The target was an SDR family oxidoreductase from Actinomycetota, possibly a single domain of it.

Target sequence: MILQNRFAGKVCIVTGAESGIGNATATRFAEEGAIVFGLGLDQTQGLSWQEDQQEKKRKVTFLKVDVSNQSEVKEAIEQIVKGQNRIDVLVNNAGVFDYHKIEDLTEDTWDRVMAVNVKSMYLTSKYCIPAMRPNGGAIINIASVHAFATMDSVPVYAASKGAVVALSRQMAIDYIQDGIRVNSVVVGGVNTAMSHKHASSLGKTLDELGFVQDPRVLGRTADPAEIAAGITYLASDDASFVVGSAFLIDGGLTANL

Starting nanobody (numbered sequentially): DVQLQESGGGSVQAGGSLTLSCTASGLIYRILQTGWYRQAPGKERELIATIARDDHTSYKDSVQGRFIITRDNTGDNTKSTVTLQMNRLKPEDTAVYYCNTIQEDYGRQTWGQGTRVTVSS

Predicted structure:
């Protein structure tokens, strides 16, 4: 791929940026010339990422933000707007997982998952949209194959990712006249940056650790960079006709019976 | 893939305490959630405590306030240890306790062999 500088001068915000898909996505935006703000909870990992990118002469800032907290989100977005006067891309990637049957699921856990996976996208969008409206832009909301095809004992996680798809569709309708495209990305099976670090500490590759599972699909989990490629496409001008999509990136997982 | 080793079981009088340990090795970075289950004689296995990757914990009502699940945050990338501190034990807590992990690989589960806890009245 020879795509370069697609985001030169663009202001991009990525939640959950200290690891996984969020980290790969934020890094890809920075590689392509963006001014990137990464939001997350792990300040140590976030600042390490910030330092690494800044050594490469990239415009990257990490902010410690609990995206389920309105005052923290508001404060962070206002700081960004004060400094940049615009926002061009918002990637809502922060999320948490849970495994409980519904009768074992506590109300506290339900509320936490819904707050991080769903309310956070409302909160970030609420404060970003006014700054996006003058120039247009893109919002990408990270959903999951679990919105459509799921496994046992993930009721709140599956519900939350279904809500993300529905919210994305509604926002797409509400903001297209402002030049803001909204799409969700339906993700299945991803290796994290921590997966690569662990494999390296054992002197092995991810393949050597046995990630290949099902010969009827790609039979591996994705690198976060493979998901980031799709996210940055959706955020780019090349996706100008992609609006309200649930964009599937799952290695064939849900196409197989 | 992920292998689990449980320890810490045994016999104790009512009102006593025990600590169970579950040490995961192998592909520990794939672990999304670790849980403790128990199975009393003649009963179905029940989930009693969980700890998620972000350290969020959840407890069944019957153990809430008495049992504490924690994760060792030493930064060792080769092993992960989760403990269950069981306080104010009652005879009805007598069971075989199982550690379980849920992993990124499509929710793959790994189970420990079980450790017996006996609480005498």
């Amino acid at each position: 791929m020879i795509l370069q500088n697609r985001f030169a001068g663009k202001v991009c915000i990525v939640t959950g940026a200290e690891s996984g898909i969020g980290n790969a996505t934020a890094t890809r935006f920075a590689e392509e010339g963006a001014i990137v703000f990464g939001l997350g909870l792990d300040q140590t990992q976030g600042l390490s990422w910030q330092e690494d990118q800044q050594e490469k002469k990239r415009k990257v800032t990490f902010l410690k933000v609990d995206v389920s907290n309105q005052s923290e989100v508001k404060e962070a977005i206002e700081q960004i707007v004060k400094g940049q006067n615009r926002i061009d891309v918002l990637v809502n990637n922060a999320g948490v997982f849970d495994y409980h049957k519904i009768e074992d699921l506590t109300e506290d856990t339900w509320d936490r998952v819904m707050a991080v996976n769903v309310k956070s996208m409302y909160l970030t969008s609420k404060y970003c949209i006014p700054a996006m409206r003058p120039n247009g832009g893109a919002i990408i909301n990270i959903a999951s194959v679990h919105a459509f095809a799921t496994m046992d004992s993930v009721p709140v996680y599956a519900a939350s990712k279904g809500a993300v798809v529905a919210l994305s569709r509604q926002m797409a309708i509400d903001y297209i006249q402002d030049g803001i495209r909204v799409n969700s990305v339906v993700v299945g099976g991803v290796n994290t940056a921590m997966s690569h670090k662990h494999a390296s500490s054992l002197g092995k590759t991810l393949d050597e650790l046995g990630f290949v599972q099902d010969p009827r699909v790609l039979g591996r989990t994705a690198d976060p960079a493979e998901i980031a490629a799709g996210i940055t496409y959706l955020a780019s001008d090349d996706a100008s006709f992609v609006v309200g999509s649930a964009f599937l990136i799952d290695g064939g997982l849900t196409a197989n019976l | 893939d992920v292998q689990l080793q449980e320890s810490g079981g045994g016999s104790v009088q009512a009102g006593g305490s025990l600590t169970l340990s579950c040490t995961a090795s192998g592909l520990i970075y794939r672990i999304l959630q670790t849980g403790w289950y128990r199975q009393a004689p003649g009963k179905e296995r029940e989930l009693i405590a969980t700890i998620a990757r972000d350290d969020h914990t959840s407890y069944k009502d019957s153990v809430q306030g008495r049992f504490i699940i924690t994760r060792d945050n030493t930064g060792d990338n080769t092993k992960s240890t989760v403990t269950l501190q069981m306080n104010r034990l009652k005879p009805e807590d007598t069971a075989v306790y199982y550690c379980n992990t849920i992993q990124e690989d499509y929710g793959r589960q790994t189970w420990g062999q079980g450790t017996r806890v006996t609480v005498s009245s």

The structures and binding outcomes here were all computed, not measured.

## Variant 1

The binder received I28T and H56W. I28 had no steady contact; H56 lay against target T109 and R112, hydrogen bonding to T109. The prediction flagged a possible affinity gain, making this the reference (the best design so far).

W56 kept those contacts and added target D108, probably because its larger ring covered more helix surface. T28 grazed target M194, and the pose shifted, with binder Y29 leaving target H198. Neither mutation was tested alone.

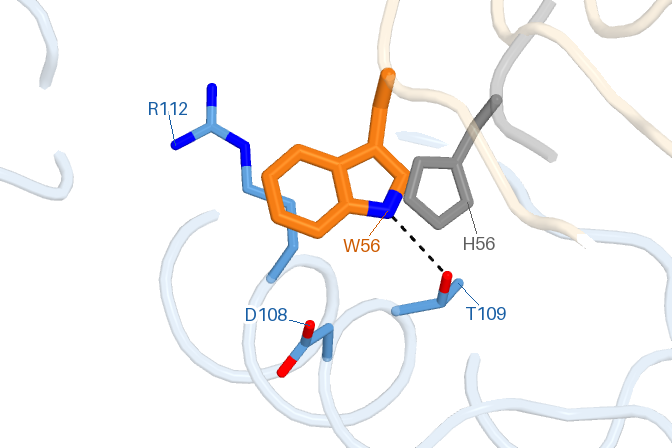
H56W beside target D108, T109 and R112, with the old side chain gray, the new orange and the target blue. Dashes in these pictures mark polar contacts in a single prediction; only those that persist from model to model count as bonds in the text.

## Variant 2

T50L and Q109V replaced residues that hydrogen bonded to target H100 and Y99, respectively. Against the reference, the pair was predicted to make a much poorer binder. No reliable pose emerged, plausibly because hydrocarbon side chains cannot supply those bonds.

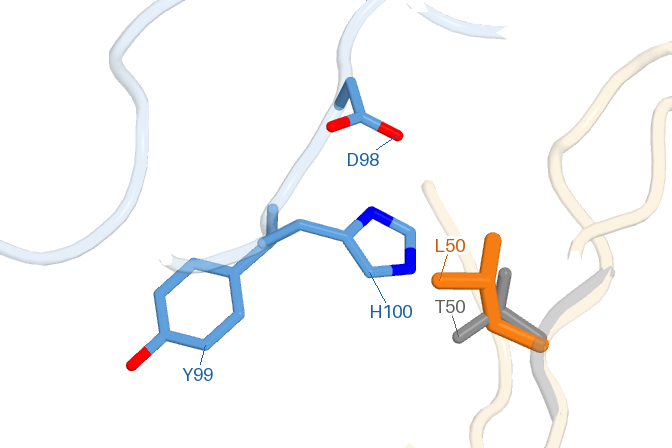
T50L overlaid on the reference pose, near target D98, Y99 and H100.

## Variant 3

This variant combined T28H, S58L and Y106G. T28 had grazed target M194, S58 had brushed target H100, T106 and T109, and Y106 had rested on target G189. Predicted binding was far lower, and the placement was uncertain. Losing the tyrosine ring or crowding position 58 could have been responsible.

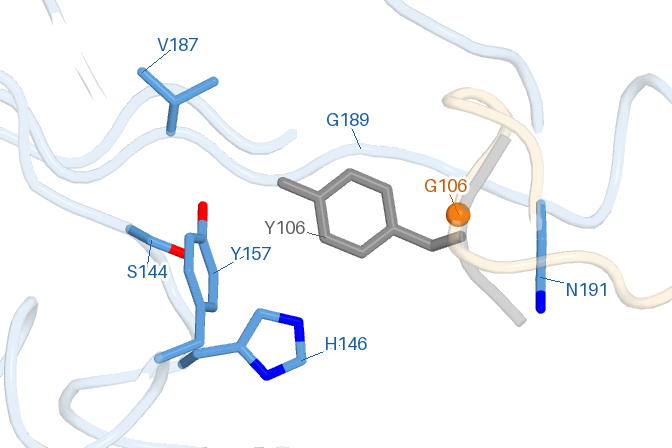
Y106G overlaid on the reference pose, near target H146, Y157 and G189.

## Variant 4

Y29W, W56G and R108Q changed a contact with target M194, the ring covering target D108, T109 and R112, and a slight contact with target S195, respectively. For modelled binding, the set was very harmful. The binder could not be placed confidently; stripping away the W56 side chain was one likely cause.

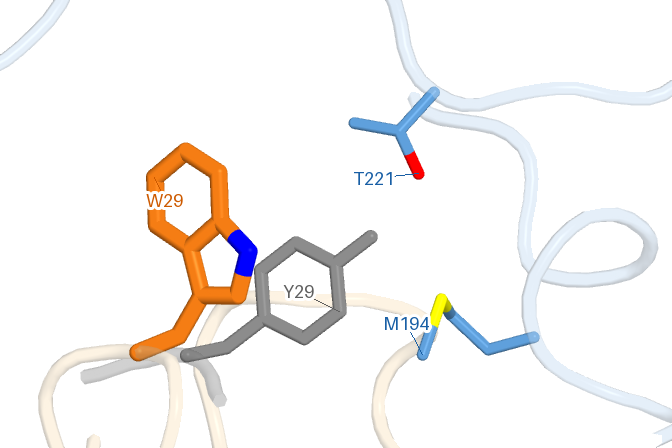
Y29W overlaid on the reference pose, near target M194 and T221.

## Variant 5

T28G and R108L altered residues that only brushed target M194 and S195, respectively. The prediction flagged little or no affinity change, so the reference stayed. In a shifted pose, G28 had no steady contact and L108 lay against target M194. Both positions may have been peripheral, or their effects may have cancelled.

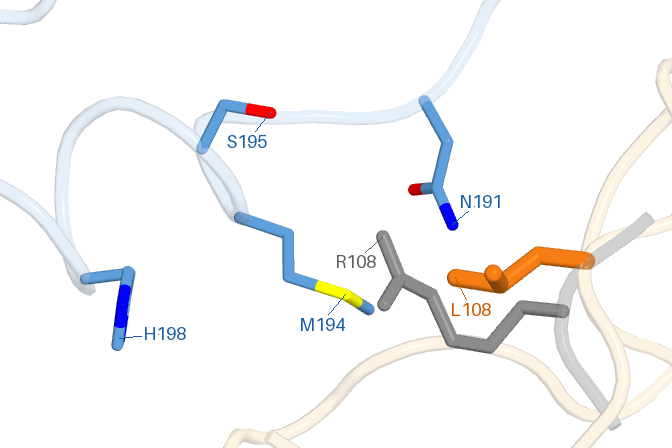
R108L near target M194, S195 and H198.

## Variant 6

The mutations were L32M, Q33L and W56E. L32 had rested on target F97, Q33 had hydrogen bonded to the target Y99 backbone, and W56 had covered target D108, T109 and R112. A far weaker binder was predicted, without a dependable pose. Leucine could not make the glutamine's bond, and glutamate may have repelled target D108.

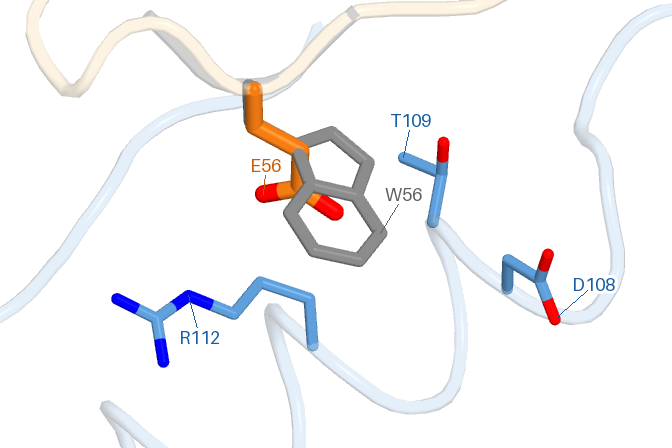
W56E overlaid on the reference pose, near target D108, T109 and R112.

## Variant 7

S58G removed a side chain skimming target H100, T106 and T109, while I102F enlarged one nestled against target F97 and Y99. Computed binding fell steeply, and the pose was unresolved. Phenylalanine may have been too bulky there, though glycine could also have loosened CDR2.

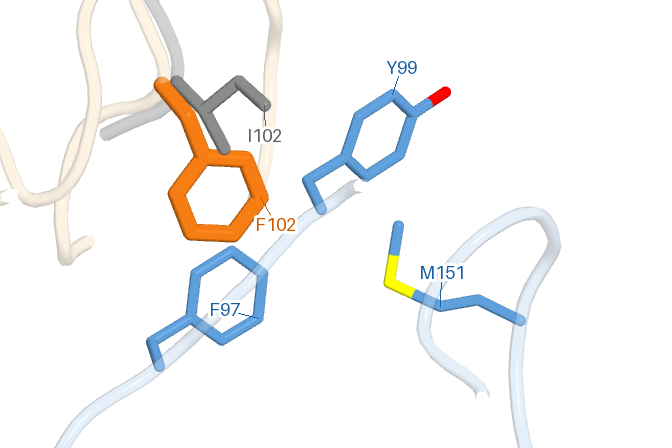
I102F overlaid on the reference pose, near target F97, Y99 and M151.

## Variant 8

W56Q replaced the ring on target D108, T109 and R112, and R108Y replaced a slight contact with target S195. The pair was predicted to be highly damaging to binding and gave no trustworthy pose. Position 108 had tolerated leucine in variant 5, making the lost tryptophan the likelier cause.

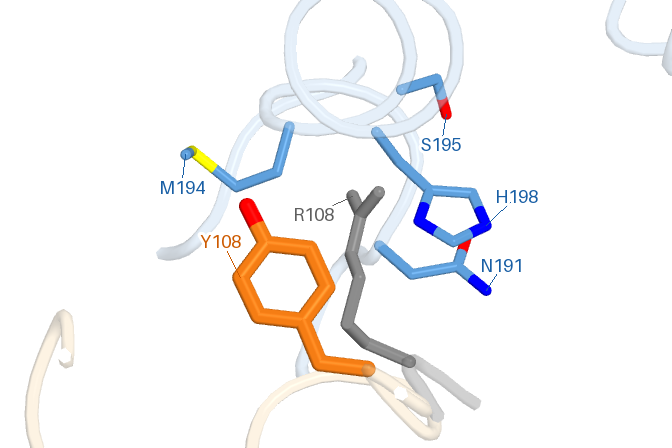
R108Y overlaid on the reference pose, near target M194, S195 and H198.

## Variant 9

The binder received R30L, T50I and Y59H. R30 and Y59 had grazed target S19 and T106, respectively, and T50 had hydrogen bonded to target H100. The prediction flagged a possible large affinity loss, with no settled placement. As in variant 2, losing the threonine hydroxyl may have contributed.

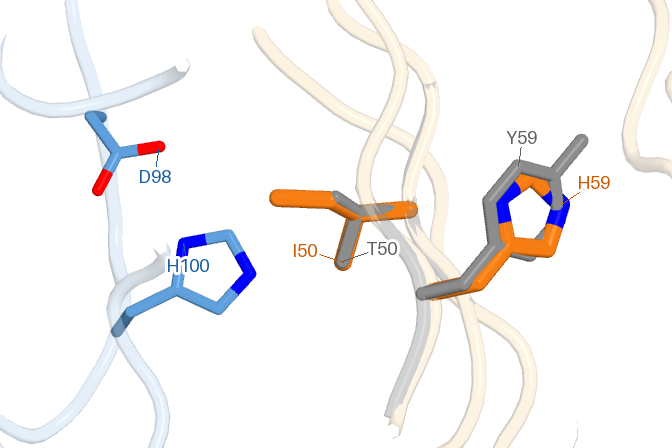
T50I and Y59H overlaid on the reference pose, near target D98 and H100.

## Variant 10

T57P and S58Y changed neighbors that lightly touched target T109, with S58 also reaching target H100 and T106. The modelled binder was much poorer than the reference, and its pose was doubtful. Proline may have distorted the strand beside W56, or tyrosine may have lacked room.

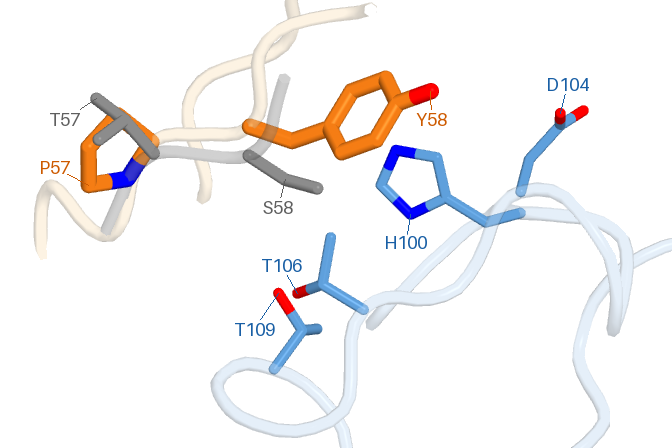
T57P and S58Y near target H100, D104, T106 and T109.

## Variant 11

Y29S shortened a residue lying on target M194, and Q33L replaced the hydrogen bond partner of the target Y99 backbone. Expected binding was far lower, and no convincing pose formed. Losing either the ring or the bond could have explained it.

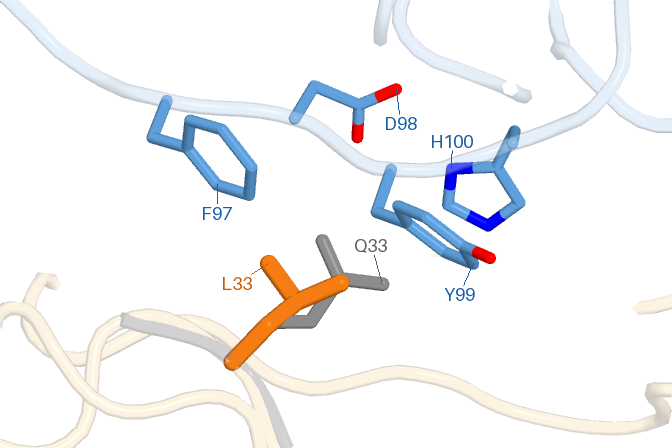
Q33L overlaid on the reference pose, near target F97, Y99 and H100.

## Variant 12

This variant combined Q33M, W56L and Q109F. Both glutamines had hydrogen bonded to target Y99, and W56 to target T109. For predicted binding, the combination was severely harmful, leaving the placement uncertain. The greasy replacements probably could not compensate for those polar contacts.

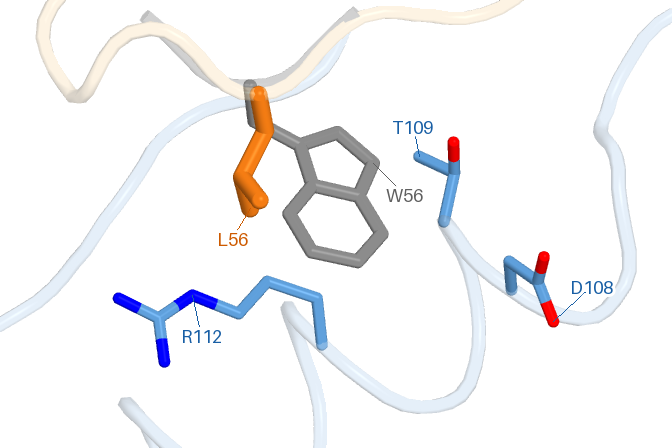
W56L overlaid on the reference pose, near target D108, T109 and R112.

## Variant 13

Q33F, W56Q and Y106Q changed residues touching target Y99, the helix around target T109, and target G189, respectively. A possible large drop in affinity was flagged computationally. With no credible pose and several contacts altered together, no single cause could be identified.

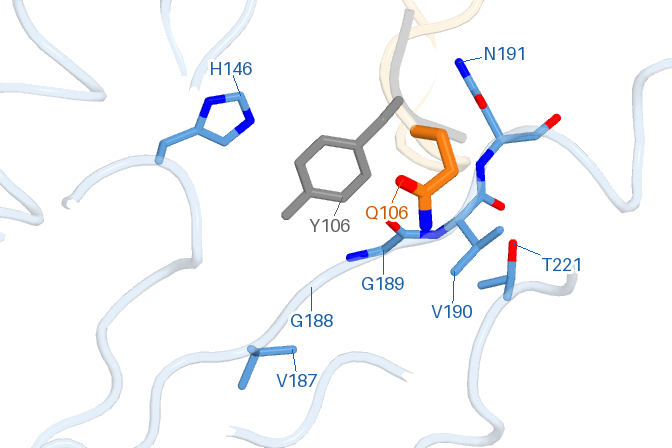
Y106Q overlaid on the reference pose, near target H146, G189 and N191.

## Variant 14

The mutations were R53L and G107F. R53 had no steady contact, and G107 had just reached target M151. The pair was predicted to make a better binder and became the reference.

F107 settled against target F97, H146, M151 and Y157, apparently filling a largely aromatic pocket that glycine had left empty. L53 made no steady contact, so F107 was the likelier contributor, though it was not tested alone.

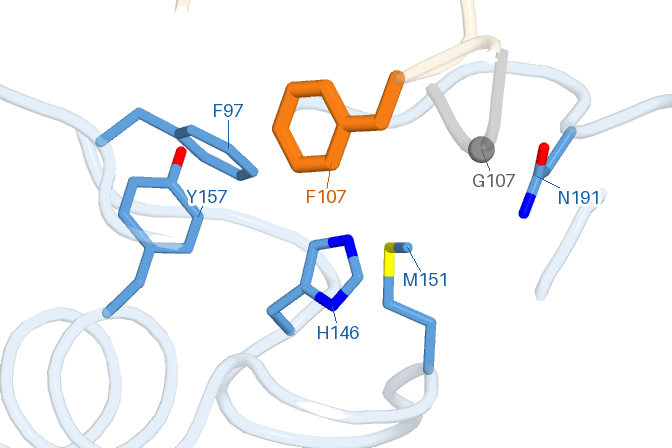
G107F among target F97, H146, M151 and Y157.

## Variant 15

The binder received I102V, F107I and R108L. I102 had rested on target F97 and Y99, F107 had occupied the aromatic pocket, and R108 had grazed target T192. Modelled binding was much lower.

The pose shifted. V102 kept its partners, but I107 only brushed target M151 and H198, and L108 had no steady contact. A branched side chain probably filled the pocket less well than a flat ring.

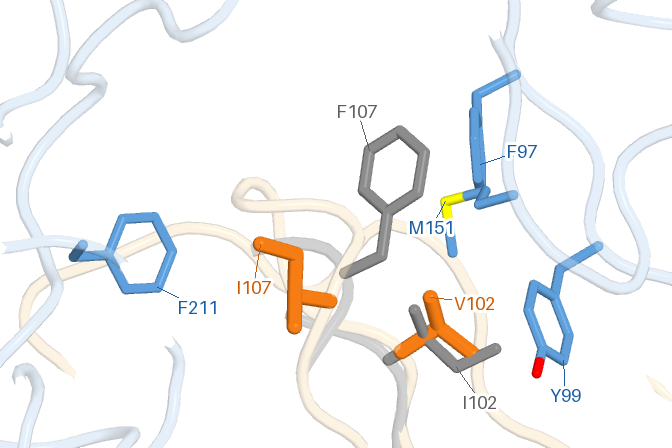
F107I and I102V near target F97, Y99 and M151, with the reference overlaid on the new pose.

## Variant 16

Y59F and R108Q altered slight contacts with target T106 and T192, respectively, while I102N replaced the residue on target F97 and Y99. The set was computed to be very detrimental to binding.

F59 still grazed target T106, and Q108 had no steady contact. In a shifted pose, N102 lost target F97, binder F107 lost target F97 and Y157, and binder Y106 lost target V190. Hydrophobic I102 may have been bracing CDR3.

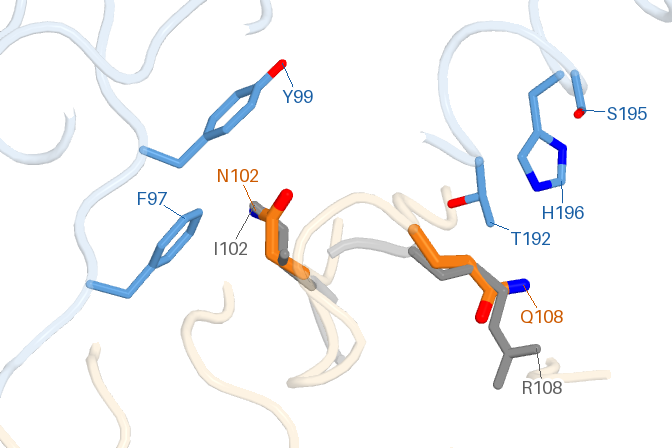
I102N and R108Q near target F97, Y99 and T192.

## Variant 17

L27S, Y29F and R30W changed CDR1. In the reference, L27 had no steady contact, Y29 skimmed target T221, and R30 hydrogen bonded to target S19. The prediction flagged a possible affinity gain, and all these mutations were kept.

S27 still had no steady contact. F29 lay against target N191, G210 and T221, and W30 against target S19, T192 and A193. As the pose shifted, binder E104 gained contact with target N191 and hydrogen bonds to target T192, while binder Y106 left target V190. The broader packing and new bonds probably outweighed the losses.

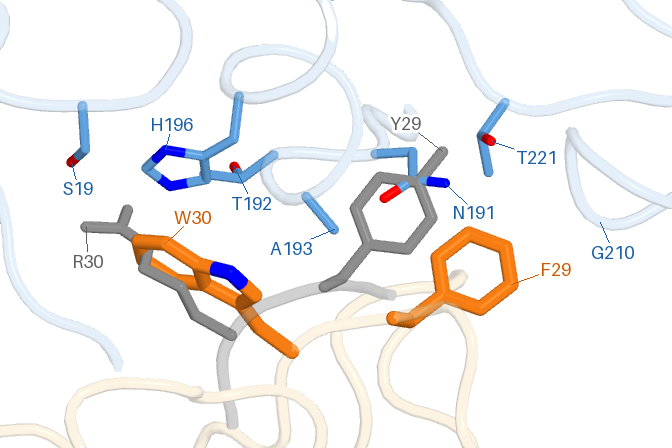
Y29F and R30W near target S19, N191, T192, A193, G210 and T221.

## The final design

Variant 17 was the best overall, carrying L27S, I28T, Y29F, R30W, R53L, H56W and G107F. It was predicted to bind far better than the start, with a confidently modelled interface.

Final sequence: DVQLQESGGGSVQAGGSLTLSCTASGSTFWILQTGWYRQAPGKERELIATIALDDWTSYKDSVQGRFIITRDNTGDNTKSTVTLQMNRLKPEDTAVYYCNTIQEDYFRQTWGQGTRVTVSS

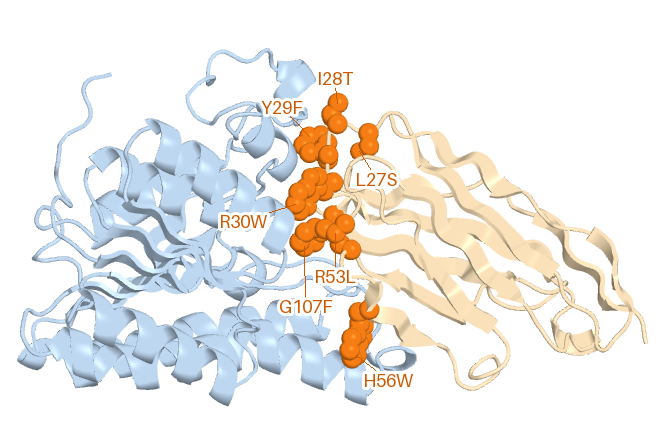
The final complex, with the target pale blue, the binder pale orange and the mutated side chains as orange spheres.

## What the target wants

The predictions favored aromatic side chains at several binder positions: W56 on the target D108–R112 helix, F107 in the pocket around target F97 and Y157, Y106 by target G189 and L253, and F29 and W30 around target N191–A193. Binder L32 and I102 supplied medium-sized hydrophobic packing against target F97.

They also favored keeping polar partners: binder Q33 and Q109 for target Y99, and binder T50 for target H100. In the final model, binder E104 hydrogen bonded to target T192, and binder D54 formed a salt bridge with target R112.

The predictions argued against making Q33, T50 or Q109 hydrophobic, removing the rings at 56, 106 or 107, or replacing S58 or I102. Every variant combined mutations, so these position-level preferences remain inferences.